The target is gp53-like domain-containing protein, from Bacteroides.

Target sequence: NLSLNGYAKLNNGLLVQWGRVGGSSTASYSVTMPTSFYNTEYKIFATVYKPSSDSAVYSSSPLAINKTVSRFYLNRNYASGGTTGLSQESWDWFAIGR

Starting binder, the first incumbent: DDDWQKNMIKMLINMLKNLLKRLKSWKADGGDDEDGEDRKVLKEMAKAMMEILKEQFPGSPEFKELVKEFEEAMQ

This is the structural model for those sequences.
């Protein structure tokens, strides 16, 4: 599946999924993946899409709590000049597992 | 929609570039054996992104440049 939110099975048997989530005022944003992993041991990488500030630090943490085979939660934060807060930018994510 | 495919490829290329930067930073900070599970996971993600791009985007000059960056980061 080669959509913006998509998935592919690799030759080594691993499943990969990817997508983009839009801005949200919800601190723990729910990301529903296109398909399901075999178990919850999959790993997640996320990065900000079109950050609003070149000088801000953007970070995210996939949550281990409430992780399912088809859904994870993503915290998204920024820090700039002593100010911190919830990142309301879009974020790209990538997940790999079985 | 052709725009979605272009956006997906562009997204994967950008994520791979950021991931390779992180791998290079880990290499500089800790050498071979520091925190091997996290580094191994990042390497597996990089390999997966390369495989998707190789199948979908093999003839692009941008992809050929990524292959060089990938090989450097995976050393």
């Amino acid at each position: 599946n080669l959509s913006l939110n998509g998935y592919a099975k690799l030759n080594n048997g691993l499943l990969v999924q990817w997508g983009r989530v839009g801005g949200s005022s919800t601190a723990s944003y729910s990301v529903t993946m296109p398909t399901s992993f075999y178990n919850t041991e999959y790993k997640i990488f996320a990065t900000v899409y079109k950050p609003s500030s070149d000088s801000a630090v953007y970070s995210s943490s996939p949550l281990a709590i409430n992780k399912t085979v088809s859904r994870f939660y993503l915290n998204r934060n920024y820090a700039s000049g002593g100010t911190t807060g919830l990142s309301q930018e879009s974020w790209d994510w990538f997940a790999i597992g079985r | 929609d052709d725009d979605w495919q272009k956006n997906m490829i562009k997204m994967l290329i950008n994520m791979l570039k950021n991931l390779l930067k992180r791998l290079k930073s880990w290499k500089a900070d800790g050498g071979d054996d520091e925190d091997g599970e996290d580094r191994k996971v990042l390497k597996e993600m990089a390999k997966a992104m390369m495989e998707i791009l190789k199948e979908q985007f093999p003839g692009s000059p941008e992809f050929k440049e990524l292959v060089k960056e990938f090989e450097e980061a995976m050393q």

Every structure and every binding effect described here is computed; nothing has been measured.

## Variant 1: Trp4 to Glu

Problem: Trp4 sits near the start of the binder's helix 1, where it only grazes the target's Leu4. Would the Trp4 to Glu variant be preferred over the incumbent for engaging the target?

Solution: Yes, it is predicted to bind better, and it becomes the incumbent. Glu4 forms a hydrogen bond to the target's Ser3. Elsewhere, binder Glu44 gains contact with target Ile96, while Ile52 loses Val16 and Gln56 loses Leu2. A likely reason is that a polar, charged side chain suits this polar spot better than a large aromatic with little to rest on.

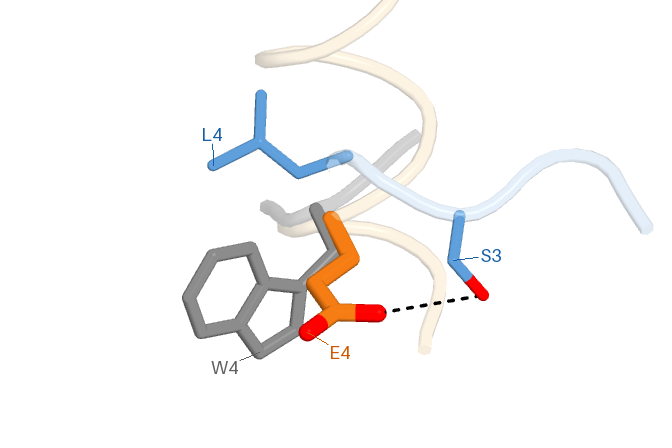
Close-up of Trp4 to Glu, with the old side chain in gray, the new one in orange and the target's Ser3 and Leu4 in blue. Throughout, dashed lines are the polar contacts of just the one model drawn; the description keeps to bonds found in a majority of the models.

## Variant 2: Met8 to Gln, Met15 to Leu, Arg22 to Lys

Problem: All three mutations fall in helix 1. Met8 lies against the target's Leu2, Ser3, Leu4 and Trp18; Met15 covers Thr47, Asp92, Trp93 and Phe94; Arg22 has only marginal contact with Phe45. Tell me whether the three mutations together leave the binder binding the target better or worse than the incumbent.

Solution: Neither; predicted binding looks about equal, and the incumbent stays. Gln8 keeps Leu4 and adds a side-chain hydrogen bond to the backbone of target Asn5, but gives up its other contacts. Leu15 still covers Asp92, Trp93 and Phe94, with Phe45 in place of Thr47. Lys22 is as marginal as Arg22. The swaps at 15 and 22 keep the chemical character, nonpolar and positive, which may be why little changes overall.

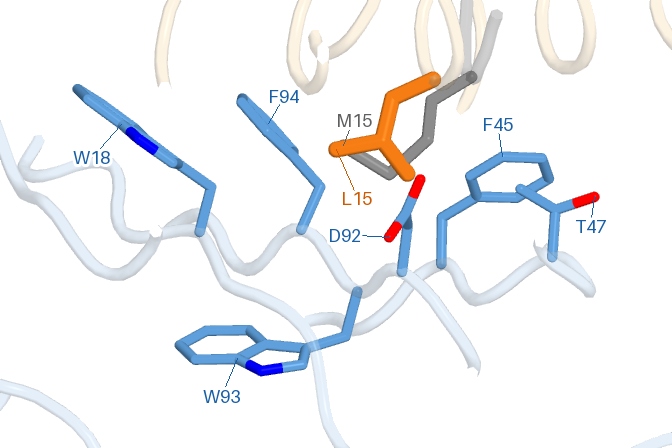
Close-up of Met15 to Leu, with the target's Trp18, Phe45, Thr47, Asp92, Trp93 and Phe94.

## Variant 3: Ile52 to Tyr

Problem: Ile52, in helix 2, rests on the target's Trp18. Would the binder bind better or worse after Ile52 to Tyr?

Solution: Worse, by prediction, so Ile52 stays. Tyr52 actually reaches more of the target, touching Ala8 and Leu10 as well as Trp18, and binder Glu55 picks up a hydrogen bond to target Asn11. Binder Glu44, however, loses Ile96. The added contacts don't explain the result; perhaps the larger, partly polar ring is a poorer fit in a nonpolar spot.

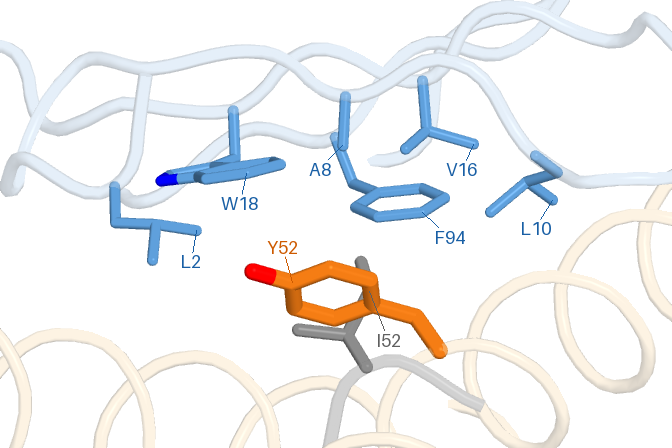
Close-up of Ile52 to Tyr, with the target's Leu2, Ala8, Leu10, Val16, Trp18 and Phe94.

## Variant 4: Asn7 to Asp

Problem: Asn7, in helix 1, has no more than a slight brush with the target's Leu4. Would the Asn7 to Asp variant be preferred over the incumbent for engaging the target?

Solution: No; neither is predicted to bind better, and Asn7 stays. Asp7 meets Leu4 as faintly as Asn7 does, and the only other shift is that binder Arg22 now rests on target Phe45. The two side chains are nearly the same size, and the new negative charge finds no partner on the target, which probably explains the tie.

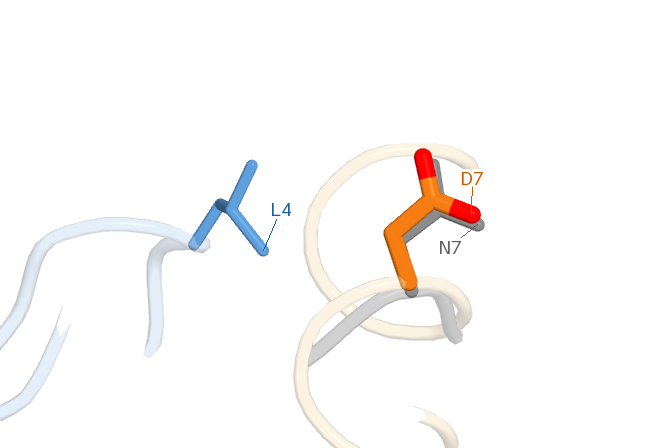
Close-up of Asn7 to Asp, with the target's Leu4.

## Variant 5: Met8 to Gln, Leu19 to Ala, Ile52 to Val

Problem: Met8 covers the target's Leu2, Ser3, Leu4 and Trp18, and Leu19, further along helix 1, sits on Phe45. Ile52, in helix 2, touches Trp18. Tell me whether this trio of mutations leaves the binder binding the target better or worse than the incumbent.

Solution: Better, by prediction, and all three mutations carry forward. Gln8 holds Leu4 and forms a hydrogen bond to target Trp18. Ala19 still touches Phe45, and Val52 now reaches Val16 and Phe94 as well as Trp18. Nearby, binder Arg22 and Met49 gain Phe45, and Ala48 gains Ile96. Smaller side chains at 19 and 52 may let the helices settle closer, but the trio is tested together, so no single mutation earns the credit.

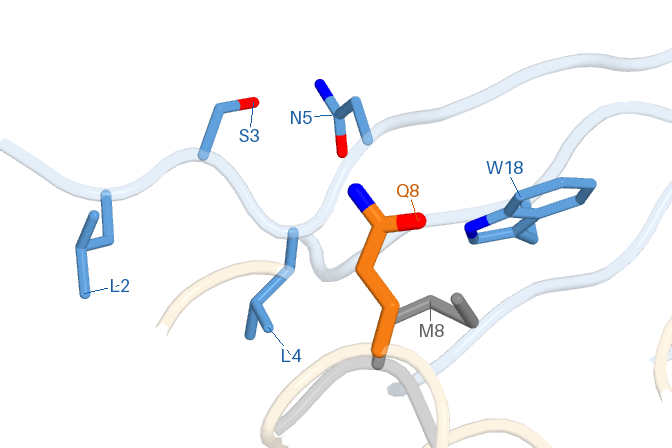
Close-up of Met8 to Gln, with the target's Leu2, Ser3, Leu4, Asn5 and Trp18.

## Variant 6: Glu4 to Arg, Asn7 to Arg, Asn18 to Lys, Met45 to Ile

Problem: In helix 1, Glu4 and Asn7 have only faint contact with the target, Glu4 at Leu2 and Ser3, Asn7 at Leu2 and Leu4, while Asn18 touches Thr47. In helix 2, Met45 spans Lys43, Ile44, Phe45, Phe94 and Ile96. Would the binder bind better or worse after these four mutations?

Solution: Better, by prediction, and all four carry forward. The Arg4 side chain makes hydrogen bonds to the backbone of target Ser3 and Asn5. Lys18 bonds to Thr47 and to the backbone of Val48. Arg7 remains marginal, and Ile45 keeps only Phe45 and Phe94. Gln8 trades its bond to Trp18 for one to the backbone of Leu4, and Arg22 loses Phe45. Long, positively charged side chains can reach backbone groups at the edge of an interface, a plausible source of the gain, though the four are not separated.

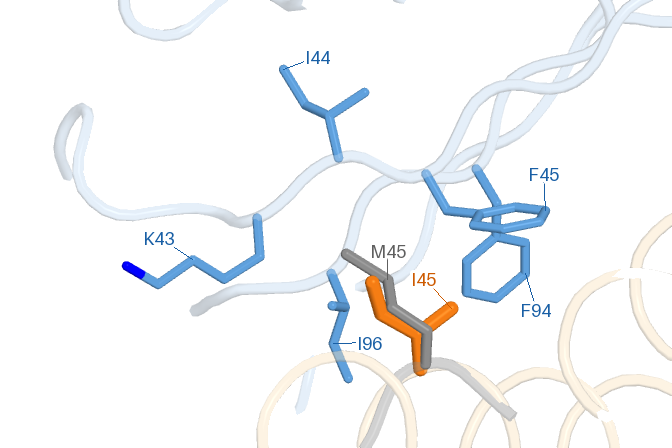
Close-up of Met45 to Ile, with the target's Lys43, Ile44, Phe45, Phe94 and Ile96.

## Variant 7: Arg7 to Glu, Ala48 to Asp, Gln56 to Val

Problem: Arg7, in helix 1, lightly touches the target's Leu2 and Leu4. In helix 2, Ala48 sits against Phe94 and Ile96, and Gln56 against Ala8. Would the variant with all three mutations be preferred over the incumbent for engaging the target?

Solution: No, the incumbent is predicted to bind far better, and it stays. The variant's placement on the target is too uncertain to read new contacts from. One suspect is Asp48, which would put a negative charge beside nonpolar Phe94 and Ile96, but the mutations come as a set.

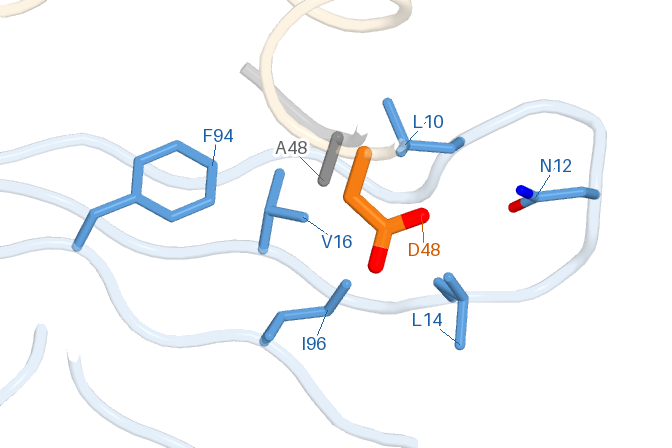
Close-up of Ala48 to Asp, laid onto the earlier design's pose, with the target's Leu10, Asn12, Leu14, Val16, Phe94 and Ile96.

## Variant 8: Arg4 to Glu, Leu12 to Ile, Gln56 to Asn

Problem: Arg4 holds the backbone of the target's Ser3 and Asn5 through hydrogen bonds. Leu12, also in helix 1, covers Trp18 and Phe94, and Gln56, in helix 2, touches Ala8. Tell me whether these mutations leave the binder binding the target better or worse than the incumbent.

Solution: Worse, by prediction, so none is kept. Glu4 still touches Ser3 but loses both hydrogen bonds, Ile12 loses Phe94, and Asn56 makes no lasting contact. Binder Val52 also drops Val16 and Phe94, and Gln8 bonds to Trp18 instead of the Leu4 backbone. The lost contacts fit the result, and the shorter Asn side chain may simply fall short of Ala8; the share of each mutation is unknown.

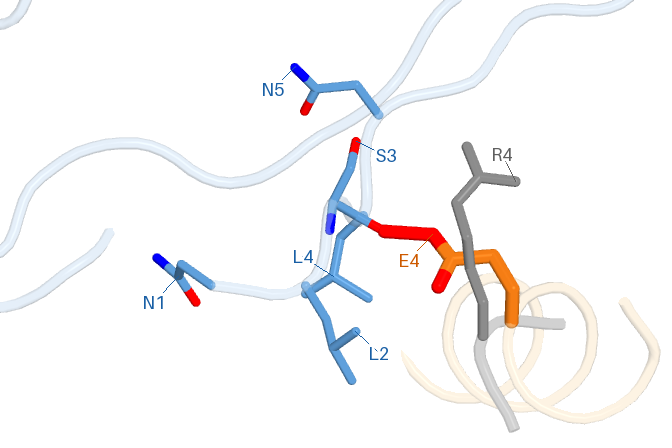
Close-up of Arg4 to Glu, with the target's Asn1, Leu2, Ser3, Leu4 and Asn5.

## Variant 9: Ala19 to Thr, Val52 to Trp, Gln56 to Val

Problem: Ala19, in helix 1, rests on the target's Phe45. In helix 2, Val52 fits against Val16, Trp18 and Phe94, and Gln56 against Ala8. Would the binder bind better or worse after this set of mutations?

Solution: Far worse, by prediction, and the incumbent stays. Trp52 gains Leu10 but loses Phe94, Thr19 hardly meets Phe45, and Val56 has no stable contact. Losses spread to binder Met49, Glu51 and Phe57, which let go of Phe45, Leu10 and Trp18 respectively, although Gln8 gains some contact. The great bulk of Trp may push the neighbors away, but the trio does not isolate it.

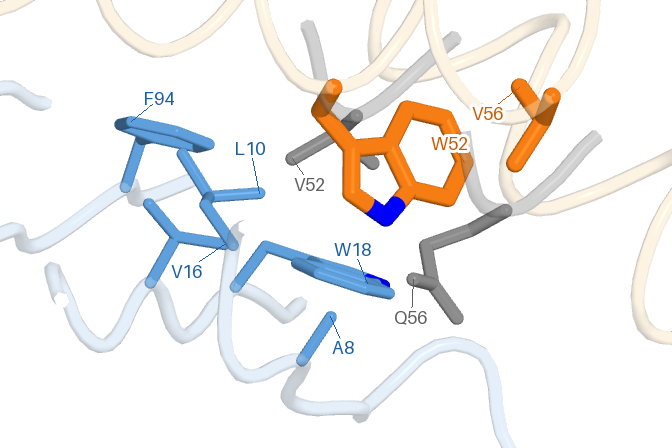
Close-up of Val52 to Trp and Gln56 to Val, with the target's Ala8, Leu10, Val16, Trp18 and Phe94.

## Variant 10: Arg7 to Lys, Glu44 to Arg, Ala48 to Arg, Glu55 to Val

Problem: Arg7 grazes the target's Leu2 and Leu4, and Glu44 grazes Ile96. Ala48 sits on Phe94 and Ile96. Glu55, also in helix 2, touches Leu10 and Asn11 and hydrogen-bonds to Asn11's side chain and backbone. Would the variant with these four mutations be preferred over the incumbent for engaging the target?

Solution: No, the incumbent is predicted to bind far better and remains in place. No trustworthy bound arrangement emerges, so the new side chains have no contacts to report. Val55 cannot make the side-chain hydrogen bonds that Glu55 makes, and Arg48 is large and charged beside nonpolar residues; either could contribute.

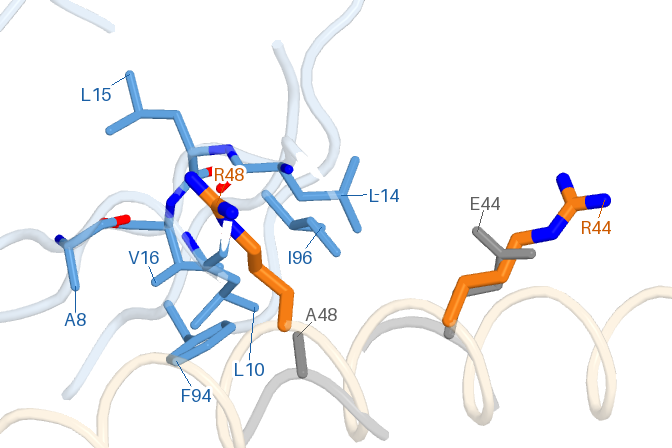
Close-up of Ala48 to Arg and Glu44 to Arg, laid onto the earlier design's pose, with the target's Ala8, Leu10, Leu14, Leu15, Val16, Phe94 and Ile96.

## Variant 11: Gln8 to Leu, Ala48 to Glu, Met49 to Leu, Glu55 to Lys

Problem: Gln8 touches the target's Leu4 and hydrogen-bonds to its backbone. In helix 2, Ala48 meets Phe94 and Ile96, Met49 meets Phe45 and Phe94, and Glu55 holds Leu10 and Asn11. Tell me whether the four mutations leave the binder binding the target better or worse than the incumbent.

Solution: Far worse, by prediction, and nothing is carried forward. The modelled position is again unreliable, leaving no new contacts to describe. Leu8 has no polar group to replace Gln8's hydrogen bond, and Glu48 brings charge to a nonpolar patch, but the blame cannot be divided.

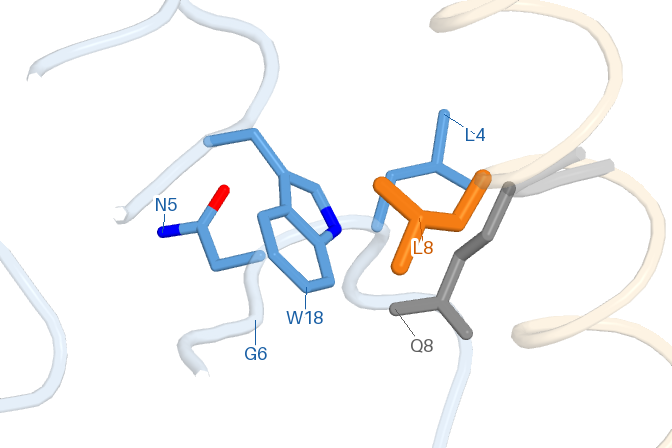
Close-up of Gln8 to Leu, laid onto the earlier design's pose, with the target's Leu4, Asn5, Gly6 and Trp18.

## Variant 12: Gln8 to Trp

Problem: Here Gln8, with its contact and hydrogen bond at the target's Leu4, changes alone. Would the binder bind better or worse after Gln8 to Trp?

Solution: Far worse, by prediction, so Gln8 stays. Trp8 lies against target Leu2, Ser3 and Trp18, but the bond to Leu4 is gone. Binder Arg4 loses its hydrogen bonds to the backbone of Ser3 and Asn5, and Met15 loses Phe45. The bulky ring probably gains its own contacts at its neighbors' expense.

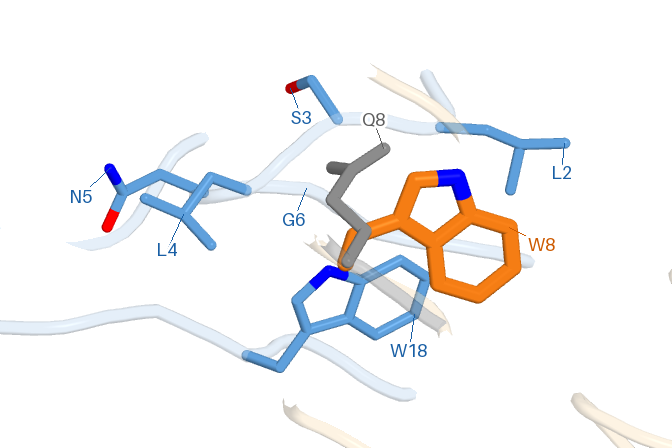
Close-up of Gln8 to Trp, with the target's Leu2, Ser3, Leu4, Asn5, Gly6 and Trp18.

## Variant 13: Leu12 to His, Ala19 to Leu, Ala48 to Met

Problem: Leu12 covers the target's Trp18 and Phe94, Ala19 touches Phe45, and Ala48, across in helix 2, touches Phe94 and Ile96. Would the variant with all three mutations be preferred over the incumbent for engaging the target?

Solution: No, the incumbent is predicted to bind far better, and it stays. The computed complex is too unsure to show what the new residues touch. His12 is more polar than Leu12 in a nonpolar setting, while Leu19 and Met48 add bulk where Ala is small; any of these may matter.

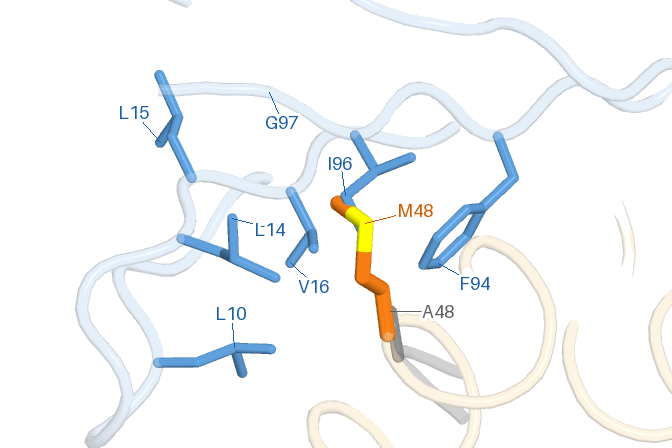
Close-up of Ala48 to Met, laid onto the earlier design's pose, with the target's Leu10, Leu14, Leu15, Val16, Phe94, Ile96 and Gly97.

## Variant 14: Val41 to Leu, Glu44 to Ala, Glu51 to Asp

Problem: All three mutations lie in helix 2. Val41 touches the target's Lys43, Glu44 barely reaches Ile96, and Glu51 rests on Leu10. Tell me whether they leave the binder binding the target better or worse than the incumbent.

Solution: Neither; predicted binding looks about equal, and the incumbent stays. Each new residue meets the same target residue as the old one, and binder Arg7 gains Leu4. Two of the swaps keep the side chain's character, and the third removes a charge that has little contact, which fits a tie.

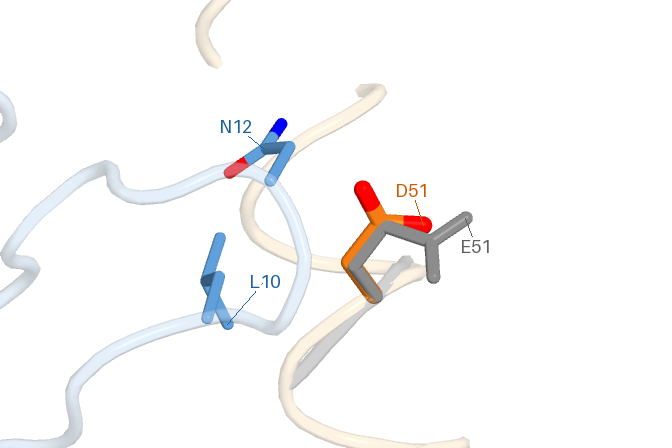
Close-up of Glu51 to Asp, with the target's Leu10 and Asn12.

## Variant 15: Arg4 to Gln, Leu42 to Val, Ile45 to Pro

Problem: Arg4 hydrogen-bonds to the backbone of the target's Ser3 and Asn5. In helix 2, Leu42 sits on Phe45, and Ile45 on Phe45 and Phe94. Would the binder bind better or worse after these mutations?

Solution: Far worse, by prediction, and the incumbent stays. No dependable pose comes out, so new contacts can't be given. Proline tends to break helices, and position 45 lies within one, making it a natural suspect, though not an isolated one.

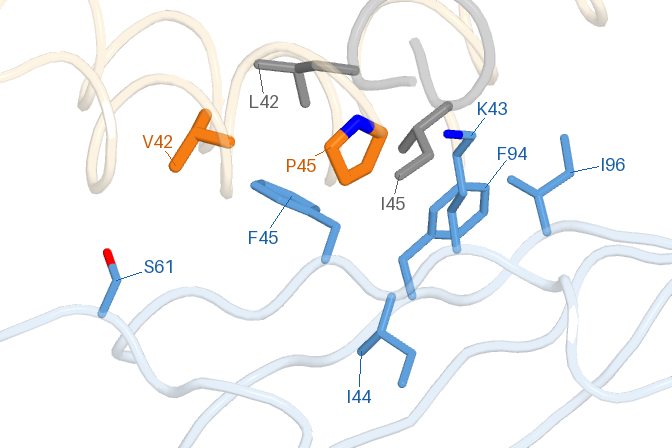
Close-up of Ile45 to Pro and Leu42 to Val, with the target's Lys43, Ile44, Phe45, Ser61, Phe94 and Ile96.

## Variant 16: Ala48 to Ile

Problem: Ala48, against the target's Phe94 and Ile96, now changes alone. Would the Ala48 to Ile variant be preferred over the incumbent for engaging the target?

Solution: No, the incumbent is predicted to bind better, and Ala48 stays. Ile48 keeps both contacts and adds target Leu14, and Arg7, Gln8 and Ile45 gain contacts too. But Met15 loses Phe45, Lys18 loses its bond to Thr47, and Glu51 loses Leu10. The extra bulk likely shifts the surrounding fit.

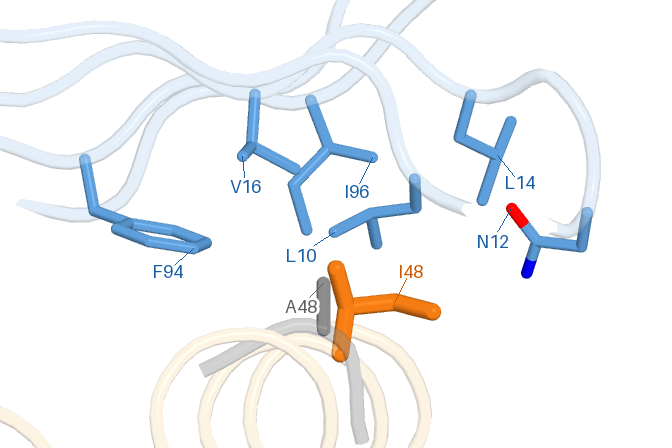
Close-up of Ala48 to Ile, with the target's Leu10, Asn12, Leu14, Val16, Phe94 and Ile96.

## The best design

The overall best is the incumbent set by variant 6, predicted to bind far better than the starting design.

Final binder: DDDRQKRQIKMLINMLKKALKRLKSWKADGGDDEDGEDRKVLKEIAKAMMEVLKEQFPGSPEFKELVKEFEEAMQ

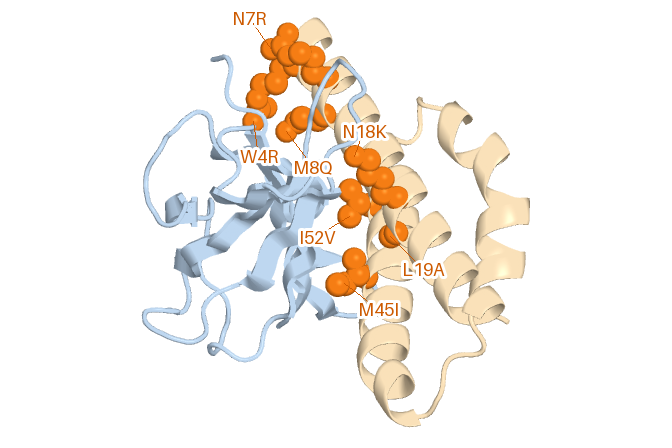
The whole final complex, with the target in pale blue, the binder in pale orange and the side chains that differ from the start as orange spheres.

## What this target wants from a binder

The predictions favor a nonpolar center edged with polar groups. Leu12, Met15, Ile45, Met49 and Val52 cover the target's Trp18, Phe45 and Phe94. Met15 to Leu sits in a tied variant, so some nonpolar variety may be tolerated there. At 52, Val appears in a winning set, Tyr alone does worse, and Trp appears in a losing set: modest and nonpolar looks safest.

Position 48 wants to stay small. Ile alone does worse, and Asp, Arg, Glu and Met all appear in heavily losing sets. Ala19 shows a similar but less certain pattern, since its mutations never come alone.

At the edge, polar side chains that reach the target's Ser3 to Asn5 stretch are favored. Gln8 is well supported, since Trp there does far worse alone. At position 4, Glu beats Trp, and Arg arrives with a winning set. Lys18, bonding at Thr47 and Val48, arrives with that same set. Glu55, which holds Asn11, and Gln56, which touches Ala8, are best kept, though their replacements are tested only in groups.

The things to avoid, then, are bulk at 8, 48 and 52, charge at 48 and, more tentatively, proline within helix 2. Positions with faint contact, such as 7 and 44, offer less to gain: Asn7 to Asp changes little, and Glu44 to Ala sits in a tied set. More contacts alone do not guarantee better predicted binding, because a new side chain can cost its neighbors theirs.